Reading an antibody interface with ribosomal protein bS16

The target is small ribosomal subunit protein bS16 from Lactobacillaceae: MAVKIRLKRMGAKKRPFYRVVIADSRSPRDGRFIETVGTYNPISQPAEIKLDEEKILSWLGNGAQPSDTVRNLLSNAGILAKYNESKSGKKPAKKATTKEASAKKPTDKNTVAEIKAYLDAQGTAYTSSAKKADLLALV

The starting binder is an antibody Fv: VH: QITLKESGPTLVKPTQTLTLTCTVSGFSLTGFSVHWIRQPPGKALEWLGVIYVLGITSYNAAFMSRLTITKDNSKNQVVLTMNNMDPVDTATYYCAREDEYSSALAYWGQGTLVTVSS VL: DIQMTQSPSSLSASVGDRVTITCKASQDIYILLAWYQQKPGKAPKLLIYDATNRYTGVPDRFSGSGYGTDFTFTISSLQPEDIATYFCQQDFIYPWTFGQGTKLEIK

Predicted structure:
């Protein structure tokens, strides 16, 4: 069963208020939900949005699909950008290259990630799918 | 029948660690969050924290340094651990589950009184 | 933290009376408020959720209203079995917080 991240309408017609919820894709829009991950008040100026980023990122990583409206809320909050960055297999500039890779020449006891960090620090190109032996040959 | 039941020691000495187990039946921990709440004798309820479906936790900041909530989905168990117990921590401890249609706490265990004294 | 202040702290009423309890939040919680009944030695029992919705199996005499910071719980015709302490609770922002309770007695 797929899960969705969607709005559940609360409150009266004149005062709409929404929970941002995790729900089974087959549940009615105002039916059962698994858990709340935020609130949205579209009437306030500016619109008031509270999103539990850690919980939302966890559900996105587990295959939850945001509705169109929720997708816009997550995009505006920068949460989709963070999610997309966490999915990238290669994020060179910031982390893996600056500390450990430049300290010691790697051996076959190092992980592929450690060897790639070393090569990145040296400016050596390699394919992201390269095997450990191939990477060590470039050391 | 949805049930929650708290179990563990009823008497704890100051500085000791309290461990309580909430055993659930009639629902899956893969579908619902579980909360821990306590009530000191004659006082208001105090929310302690929650463990979510995917295992993420949120804690009341007042207890955060001493409190851990974990779960085992296959055993239907949620475990509260509270370090460095003090006599002011004497209370009835409840586990509770949210309603299917809101965040309101529709299902409560019977509670267990934990007394902290020498 | 959001403080929940109930009024009155206790009250005495006769069977058949209309009973009203109020709950005030220290900040806007929209409709994210629940009411519970607690009898001595028992766990709380959910009566009202999202300010106005009766939980399953709760008698029609129990009702709730309010939005924002001011909320009201009403028992339209008090019954002998309604002797209990009643609590409001907000579920908008962690930590979830409870009112101090209103002890209801029958004259």
């Amino acid at each position: 069963m797929a899960v969705k991240i969607r709005l559940k309408r609360m409150g009266a017609k004149k005062r709409p208020f929404y929970r941002v919820v995790i729900a089974d894709s087959r549940s009615p829009r105002d039916g059962r939900f698994i858990e709340t991950v935020g609130t949205y008040n579209p009437i306030s100026q500016p619109a008031e949005i509270k999103l539990d980023e850690e919980k939302i990122l966890s559900w996105l990583g587990n295959g939850a699909q945001p509705s169109d409206t929720v997708r816009n809320l997550l995009s505006n909050a920068g949460i989709l950008a963070k999610y997309n960055e966490s999915k990238s297999g290669k994020k060179p500039a910031k982390k893996a290259t600056t500390k450990e890779a430049s300290a010691k020449k790697p051996t076959d006891k190092n992980t592929v990630a450690e060897i790639k960090a070393y090569l990145d620090a040296q400016g050596t190109a390699y394919t992201s799918s390269a095997k450990k032996a191939d990477l060590l040959a470039l050391v | 029948q949805i049930t929650l039941k708290e179990s563990g020691p009823t008497l704890v000495k100051p500085t000791q660690t309290l461990t309580l187990t909430c055993t659930v039946s009639g629902f899956s921990l893969t579908g619902f969050s579980v909360h821990w709440i306590r009530q000191p004798p004659g006082k208001a309820l105090e929310w302690l924290g929650v463990i979510y479906v995917l295992g993420i936790t949120s804690y009341n900041a007042a207890f955060m340094s001493r409190l851990t909530i974990t779960k085992d989905n296959s055993k239907n168990q949620v475990v509260l651990t509270m370090n460095n117990m003090d006599p002011v921590d004497t209370a009835t401890y409840y586990c509770a589950r949210e309603d299917e249609y809101s965040s309101a706490l529709a299902y409560w265990g019977q509670g267990t009184l934990v007394t902290v004294s020498s | 933290d959001i403080q929940m202040t109930q009024s009155p702290s206790s009250l005495s009423a006769s069977v058949g009376d209309r009973v009203t309890i109020t709950c005030k939040a220290s900040q806007d919680i929209y409709i994210l408020l629940a009411w519970y009944q607690q009898k001595p030695g028992k766990a709380p029992k959910l009566l009202i959720y999202d300010a106005t919705n009766r939980y399953t199996g709760v008698p029609d005499r129990f009702s709730g209203s309010g939005y924002g910071t001011d909320f009201t719980f009403t028992i339209s015709s008090l019954q002998p079995e309604d002797i209990a302490t009643y609590f409001c609770q907000q579920d908008f922002i962690y930590p979830w917080t409870f009112g101090q309770g209103t002890k209801l007695e029958i004259k």

HC and LC mark the binder's heavy and light chains, each numbered sequentially. All structures and changes in binding here are a computer model's predictions, not measurements.

The site spans strands, loops and a helix of the target. HC CDR2 lies against the helix, from Glu54 to Asn62, while HC CDR3 meets the loop at Gly31, Arg32 and Phe33. The LC covers target Phe17, Thr39 and Lys50, and LC Asp50 and Asp91 form salt bridges with target Arg19. Each mutant is made from the best design so far, the incumbent, and compared with it.

1. What does HC G31D/L54F/S58R do? HC Gly31 grazes target Ile34, HC Leu54 rests on target Ser58, Trp59 and Asn62, and HC Ser58 has no regular partner. The modelled interface deteriorates, so the starting design stays. The mutant cannot be placed reliably on the target, and none of the three swaps can be singled out.

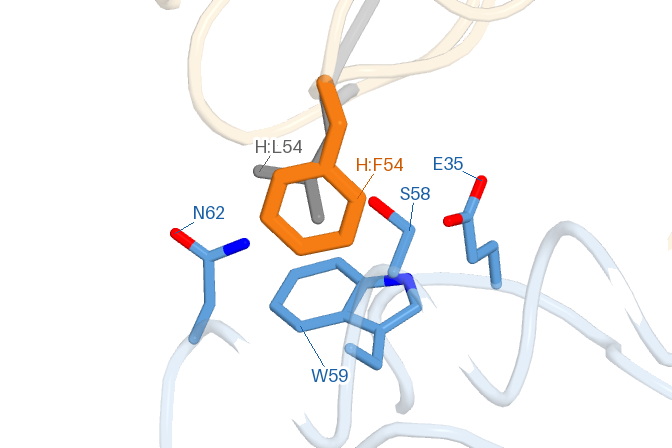
HC L54F is overlaid on the earlier pose, with the old side chain gray, the new one orange, and target Glu35, Ser58, Trp59 and Asn62 blue. These views use one predicted model apiece and draw its polar contacts as dashes; the description keeps to bonds found in a majority of the models.

2. How does a shorter acid fare in HC E100D? HC Glu100 lies against target Arg32 and makes a backbone-to-backbone hydrogen bond with target Phe33. The predicted effect is negative, and the swap is dropped. No dependable structure emerges, but since aspartate keeps the charge, negative charge alone seems insufficient here.

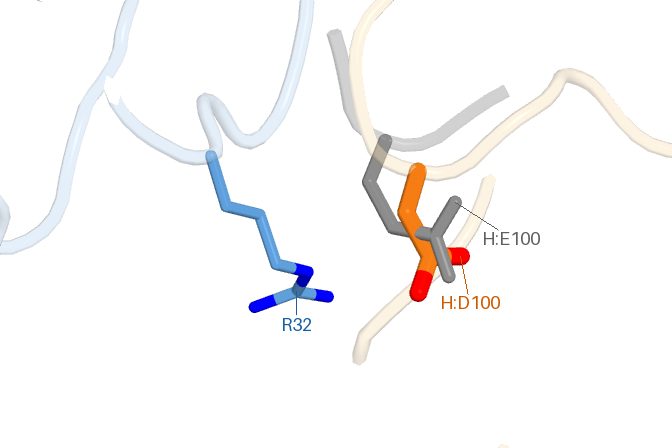
HC E100D is shown beside target Arg32.

3. What if HC E100G removes the side chain that meets target Arg32 altogether? This is predicted to boost binding, and the mutant becomes the incumbent. Glycine keeps the backbone bond to target Phe33, and HC Phe32 now settles against target Arg32. The backbone bond may therefore matter more than the side chain, whose contact another residue can supply.

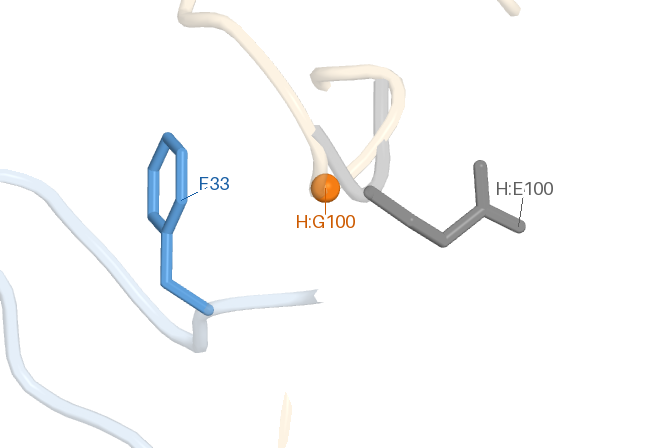
HC E100G appears with target Phe33, the earlier binder overlaid on the mutant's pose.

4. What follows from HC L54F/S103F with LC F92H? HC Leu54 sits on the target helix, HC Ser103 hydrogen-bonds to target Arg19 and Thr36, and LC Phe92 touches target Thr39. By the model, this mutant is far less likely to bind, and it is set aside. Its placement is uncertain. Phenylalanine cannot make serine's side-chain hydrogen bonds, a plausible cost, though the other swaps may share the blame.

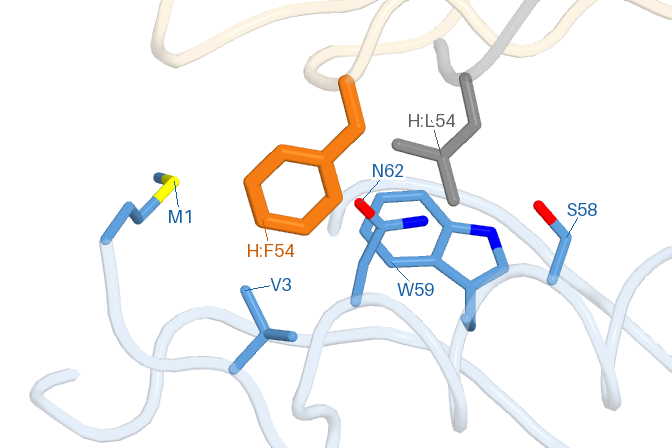
HC L54F is drawn with target Met1, Val3, Ser58, Trp59 and Asn62.

5. HC Gly100 holds target Phe33 through its backbone alone, so what does the large ring of HC G100W change? The modelled interface deteriorates sharply, and glycine stays. There is no trustworthy pose to inspect, but a rigid indole may crowd the close backbone approach that glycine and flexible glutamate both allow.

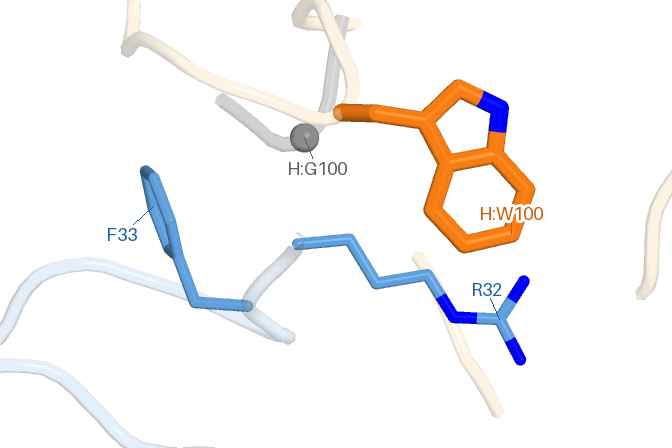
HC G100W is shown with target Arg32 and Phe33.

6. How does HC S58K/G100E with LC I31P compare? HC Ser58 lacks a steady contact, HC Gly100 bonds to target Phe33, and LC Ile31 in CDR1 leans on target Met10. The predicted effect is positive, and all three swaps carry forward. The pose shifts: HC Lys58 forms salt bridges with target Asp52 and Glu54, LC Pro31 meets target Phe17, and HC Glu100 takes target Arg32 back from HC Phe32. HC Val53 also gains target Glu35, and LC Asp50 gains target Met10. The new charge pairing is an attractive explanation, especially as glutamate earlier trailed glycine, but the lysine's share cannot be separated from the proline's.

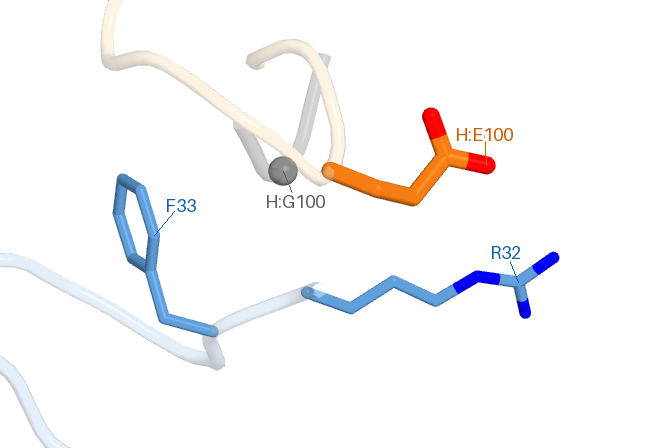
HC G100E is drawn next to target Arg32 and Phe33.

7. Does the extra methyl of HC S103T matter, where serine hydrogen-bonds to target Arg19 and Thr36? Predicted binding hardly moves, so serine remains. Threonine keeps the bond to Arg19 and trades the one to Thr36 for a packing contact, apparently an even exchange.

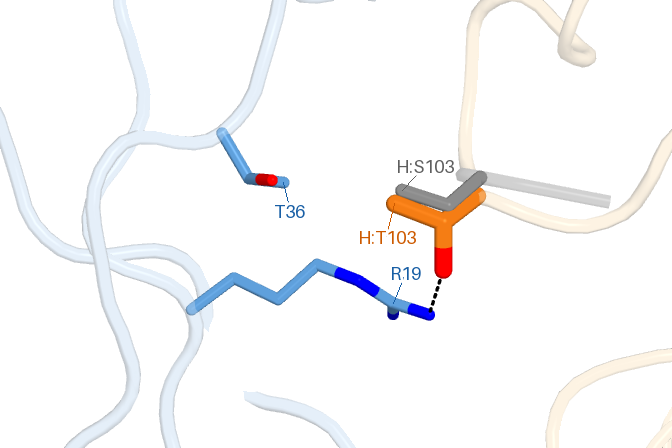
HC S103T appears with target Arg19 and Thr36.

8. What about HC Y59H, at a CDR2 tyrosine that touches target Lys99? The predicted effect is neutral, and the incumbent stands. Histidine makes no lasting contact, which suggests that this outlying interaction contributes little.

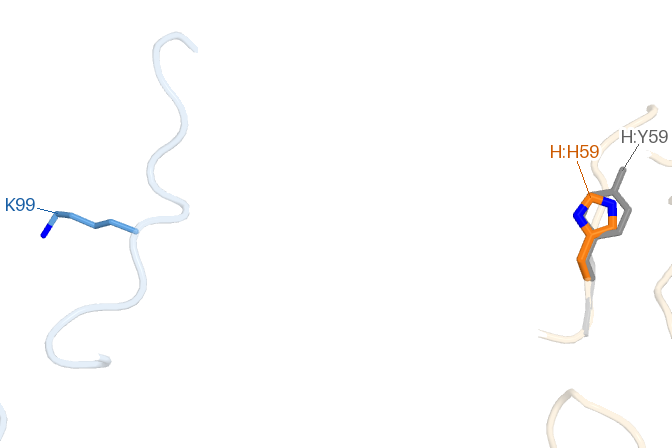
HC Y59H is shown with target Lys99.

9. What comes of HC S33R/L54S with LC L32Y? HC Ser33 brushes target Glu35, HC Leu54 covers target Ser58, Trp59 and Asn62, and LC Leu32 rests on target Phe17. The combination is predicted to diminish binding greatly and is discarded. It gives no reliable pose. Serine may give up hydrophobic contact with the helix, and arginine or tyrosine may need too much room, but these possibilities remain entangled.

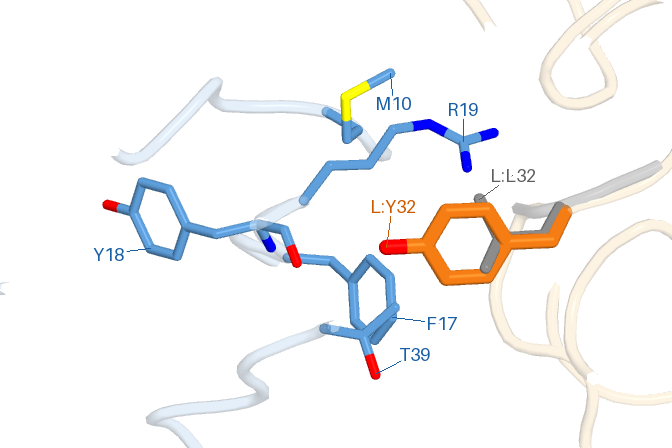
LC L32Y is overlaid on the earlier pose among target Met10, Phe17, Tyr18, Arg19 and Thr39.

10. How does a larger ring do in LC F92W? LC Phe92, in CDR3, lies against target Thr39 and Lys50, with a backbone hydrogen bond to the latter. The model makes this mutant less likely to bind, so phenylalanine is kept. Tryptophan retains both neighbours and also reaches target Phe17 and Glu48, while LC Tyr30 gains packing against Glu48. The backbone bond disappears, however, and its loss may outweigh the broader contact.

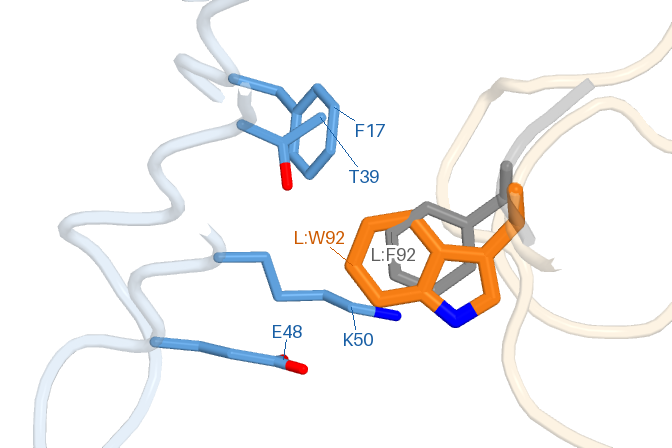
LC F92W is drawn among target Phe17, Thr39, Glu48 and Lys50.

11. What happens when HC Y101F removes a hydroxyl? HC Tyr101 lies over target Gly31 and Arg32 and has a backbone hydrogen bond with target Lys8. The modelled interface is about as good as before, and tyrosine stays. Phenylalanine preserves all these contacts, although HC Glu100 slips off target Arg32. The ring and backbone probably do the work.

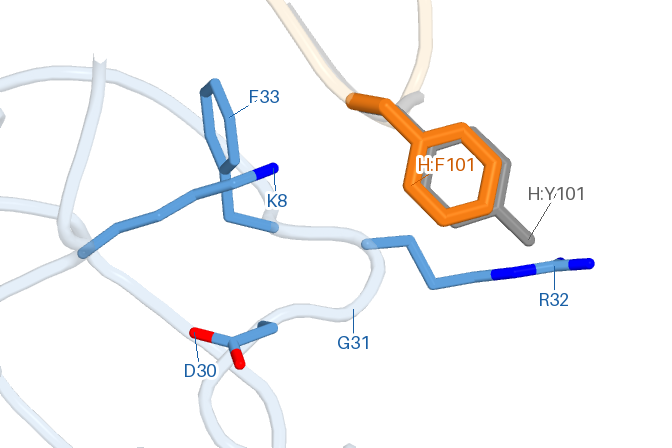
HC Y101F appears with target Lys8, Asp30, Gly31, Arg32 and Phe33, the earlier binder overlaid on the mutant's pose.

12. Does HC T57S make a difference, given that this CDR2 threonine has no stable target partner? The prediction is essentially unchanged, and the swap is not kept. Serine finds no partner either. Nearby, HC Tyr52 gains a hydrogen bond to target Asp52 but leaves target Glu35, and HC Ile56 loses target Lys55, adjustments that may roughly cancel.

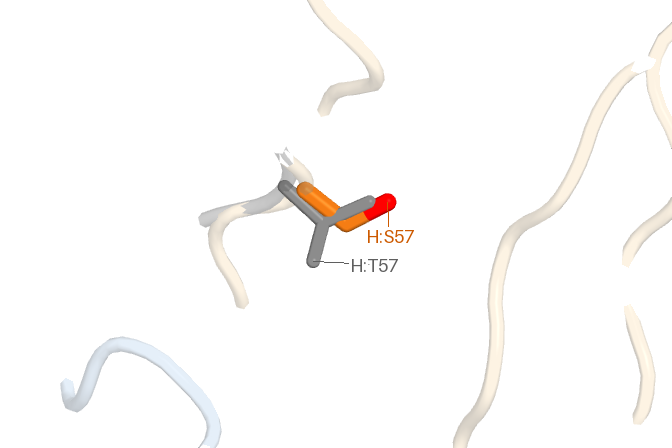
HC T57S is shown with the earlier binder overlaid on the mutant's pose and no target residue near enough to draw.

13. What does HC Y52S do by removing a ring that presses on target Glu35 and Lys55? The modelled interface improves greatly, and this mutant becomes the incumbent. Serine only skims those residues, and HC Val53 loses a backbone hydrogen bond to target Glu35, but LC Tyr94 now hydrogen-bonds to target Lys55. Perhaps the ring crowds these charged side chains, and removing it frees the lysine for a polar partner.

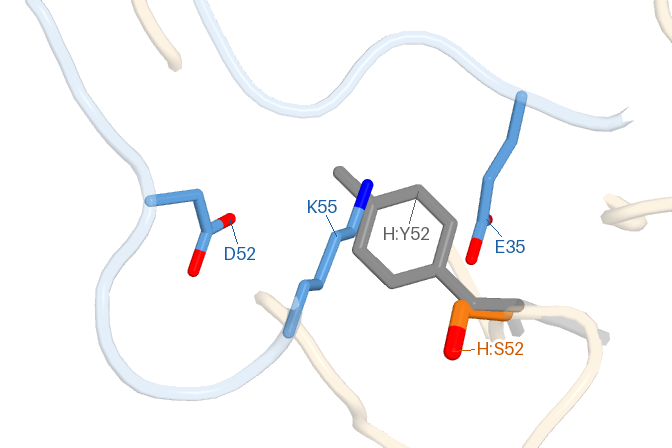
HC Y52S is drawn with target Glu35, Asp52 and Lys55.

14. How does HC G31W fare, at a CDR1 glycine that only just reaches target Ile34? Predicted binding stays level, and the incumbent holds. Tryptophan lies against target Met1 and Ile34, so there seems to be room, but the contacts do not explain why filling it brings no gain.

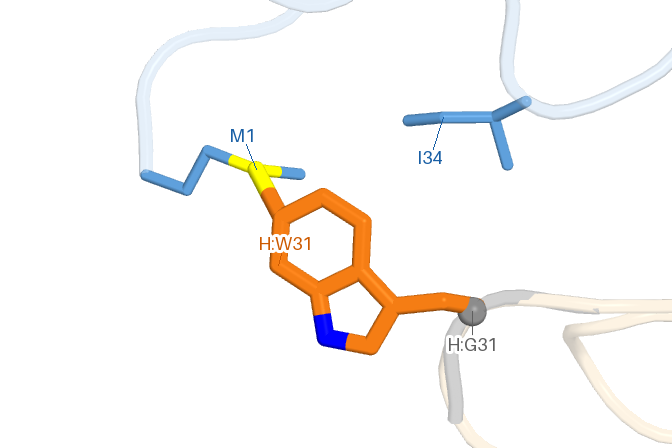
HC G31W is shown beside target Met1 and Ile34.

15. What is the effect of HC S52K/E100Q with LC P31I? HC Ser52 skims target Glu35 and Lys55, HC Glu100 bonds to the backbone of target Phe33, and LC Pro31 rests on target Phe17. The predicted effect is strongly negative, and none of the swaps is kept. The model cannot settle on a pose. Lysine may bring back crowding and repel target Lys55, though either accompanying swap could also contribute.

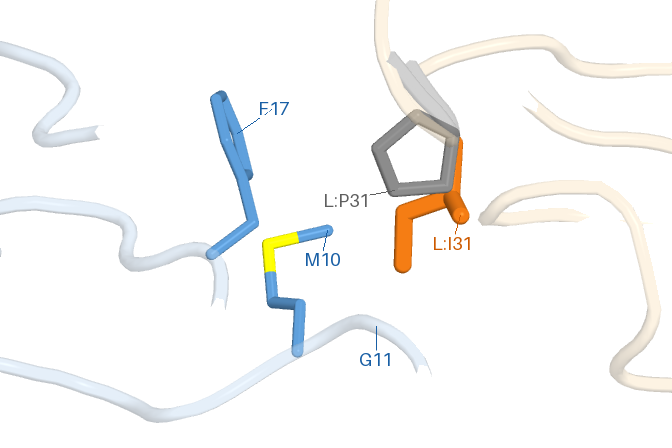
LC P31I is overlaid on the earlier pose with target Met10, Gly11 and Phe17.

The best design overall is mutant 13, which carries HC Y52S/S58K and LC I31P, with HC position 100 back at its original glutamate. Its interface is modelled with confidence, and its predicted binding is far better than that of the start.

Its sequence is: VH: QITLKESGPTLVKPTQTLTLTCTVSGFSLTGFSVHWIRQPPGKALEWLGVISVLGITKYNAAFMSRLTITKDNSKNQVVLTMNNMDPVDTATYYCAREDEYSSALAYWGQGTLVTVSS VL: DIQMTQSPSSLSASVGDRVTITCKASQDIYPLLAWYQQKPGKAPKLLIYDATNRYTGVPDRFSGSGYGTDFTFTISSLQPEDIATYFCQQDFIYPWTFGQGTKLEIK

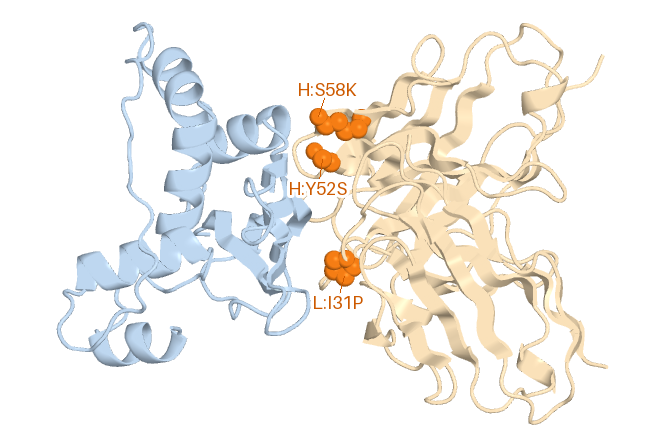
The whole final complex shows the target in pale blue, the binder in pale orange, and side chains that differ from the start as orange spheres.

The predictions favor a binder that matches this target's charges: LC Asp50 and Asp91 at target Arg19, and HC Lys58 at target Asp52 and Glu54. Nonpolar HC Val53, Leu54 and Ile56 cover the helix, while LC Tyr30, Pro31 and Leu32 surround target Phe17. These roles rest on modelled contacts and combined swaps, since none of those positions is changed alone.

Single swaps give firmer guidance. The predictions favor a small serine over tyrosine at HC 52, and phenylalanine over tryptophan at LC 92. They accept either tyrosine or phenylalanine at HC 101 and a small hydroxyl side chain at HC 103. HC 100 suits glycine or glutamate, both of which keep the backbone bond to target Phe33, whereas aspartate and tryptophan are best avoided. So is adding bulk merely to touch more of the target: no tryptophan swap improves predicted binding, and the largest gain comes from taking a ring away.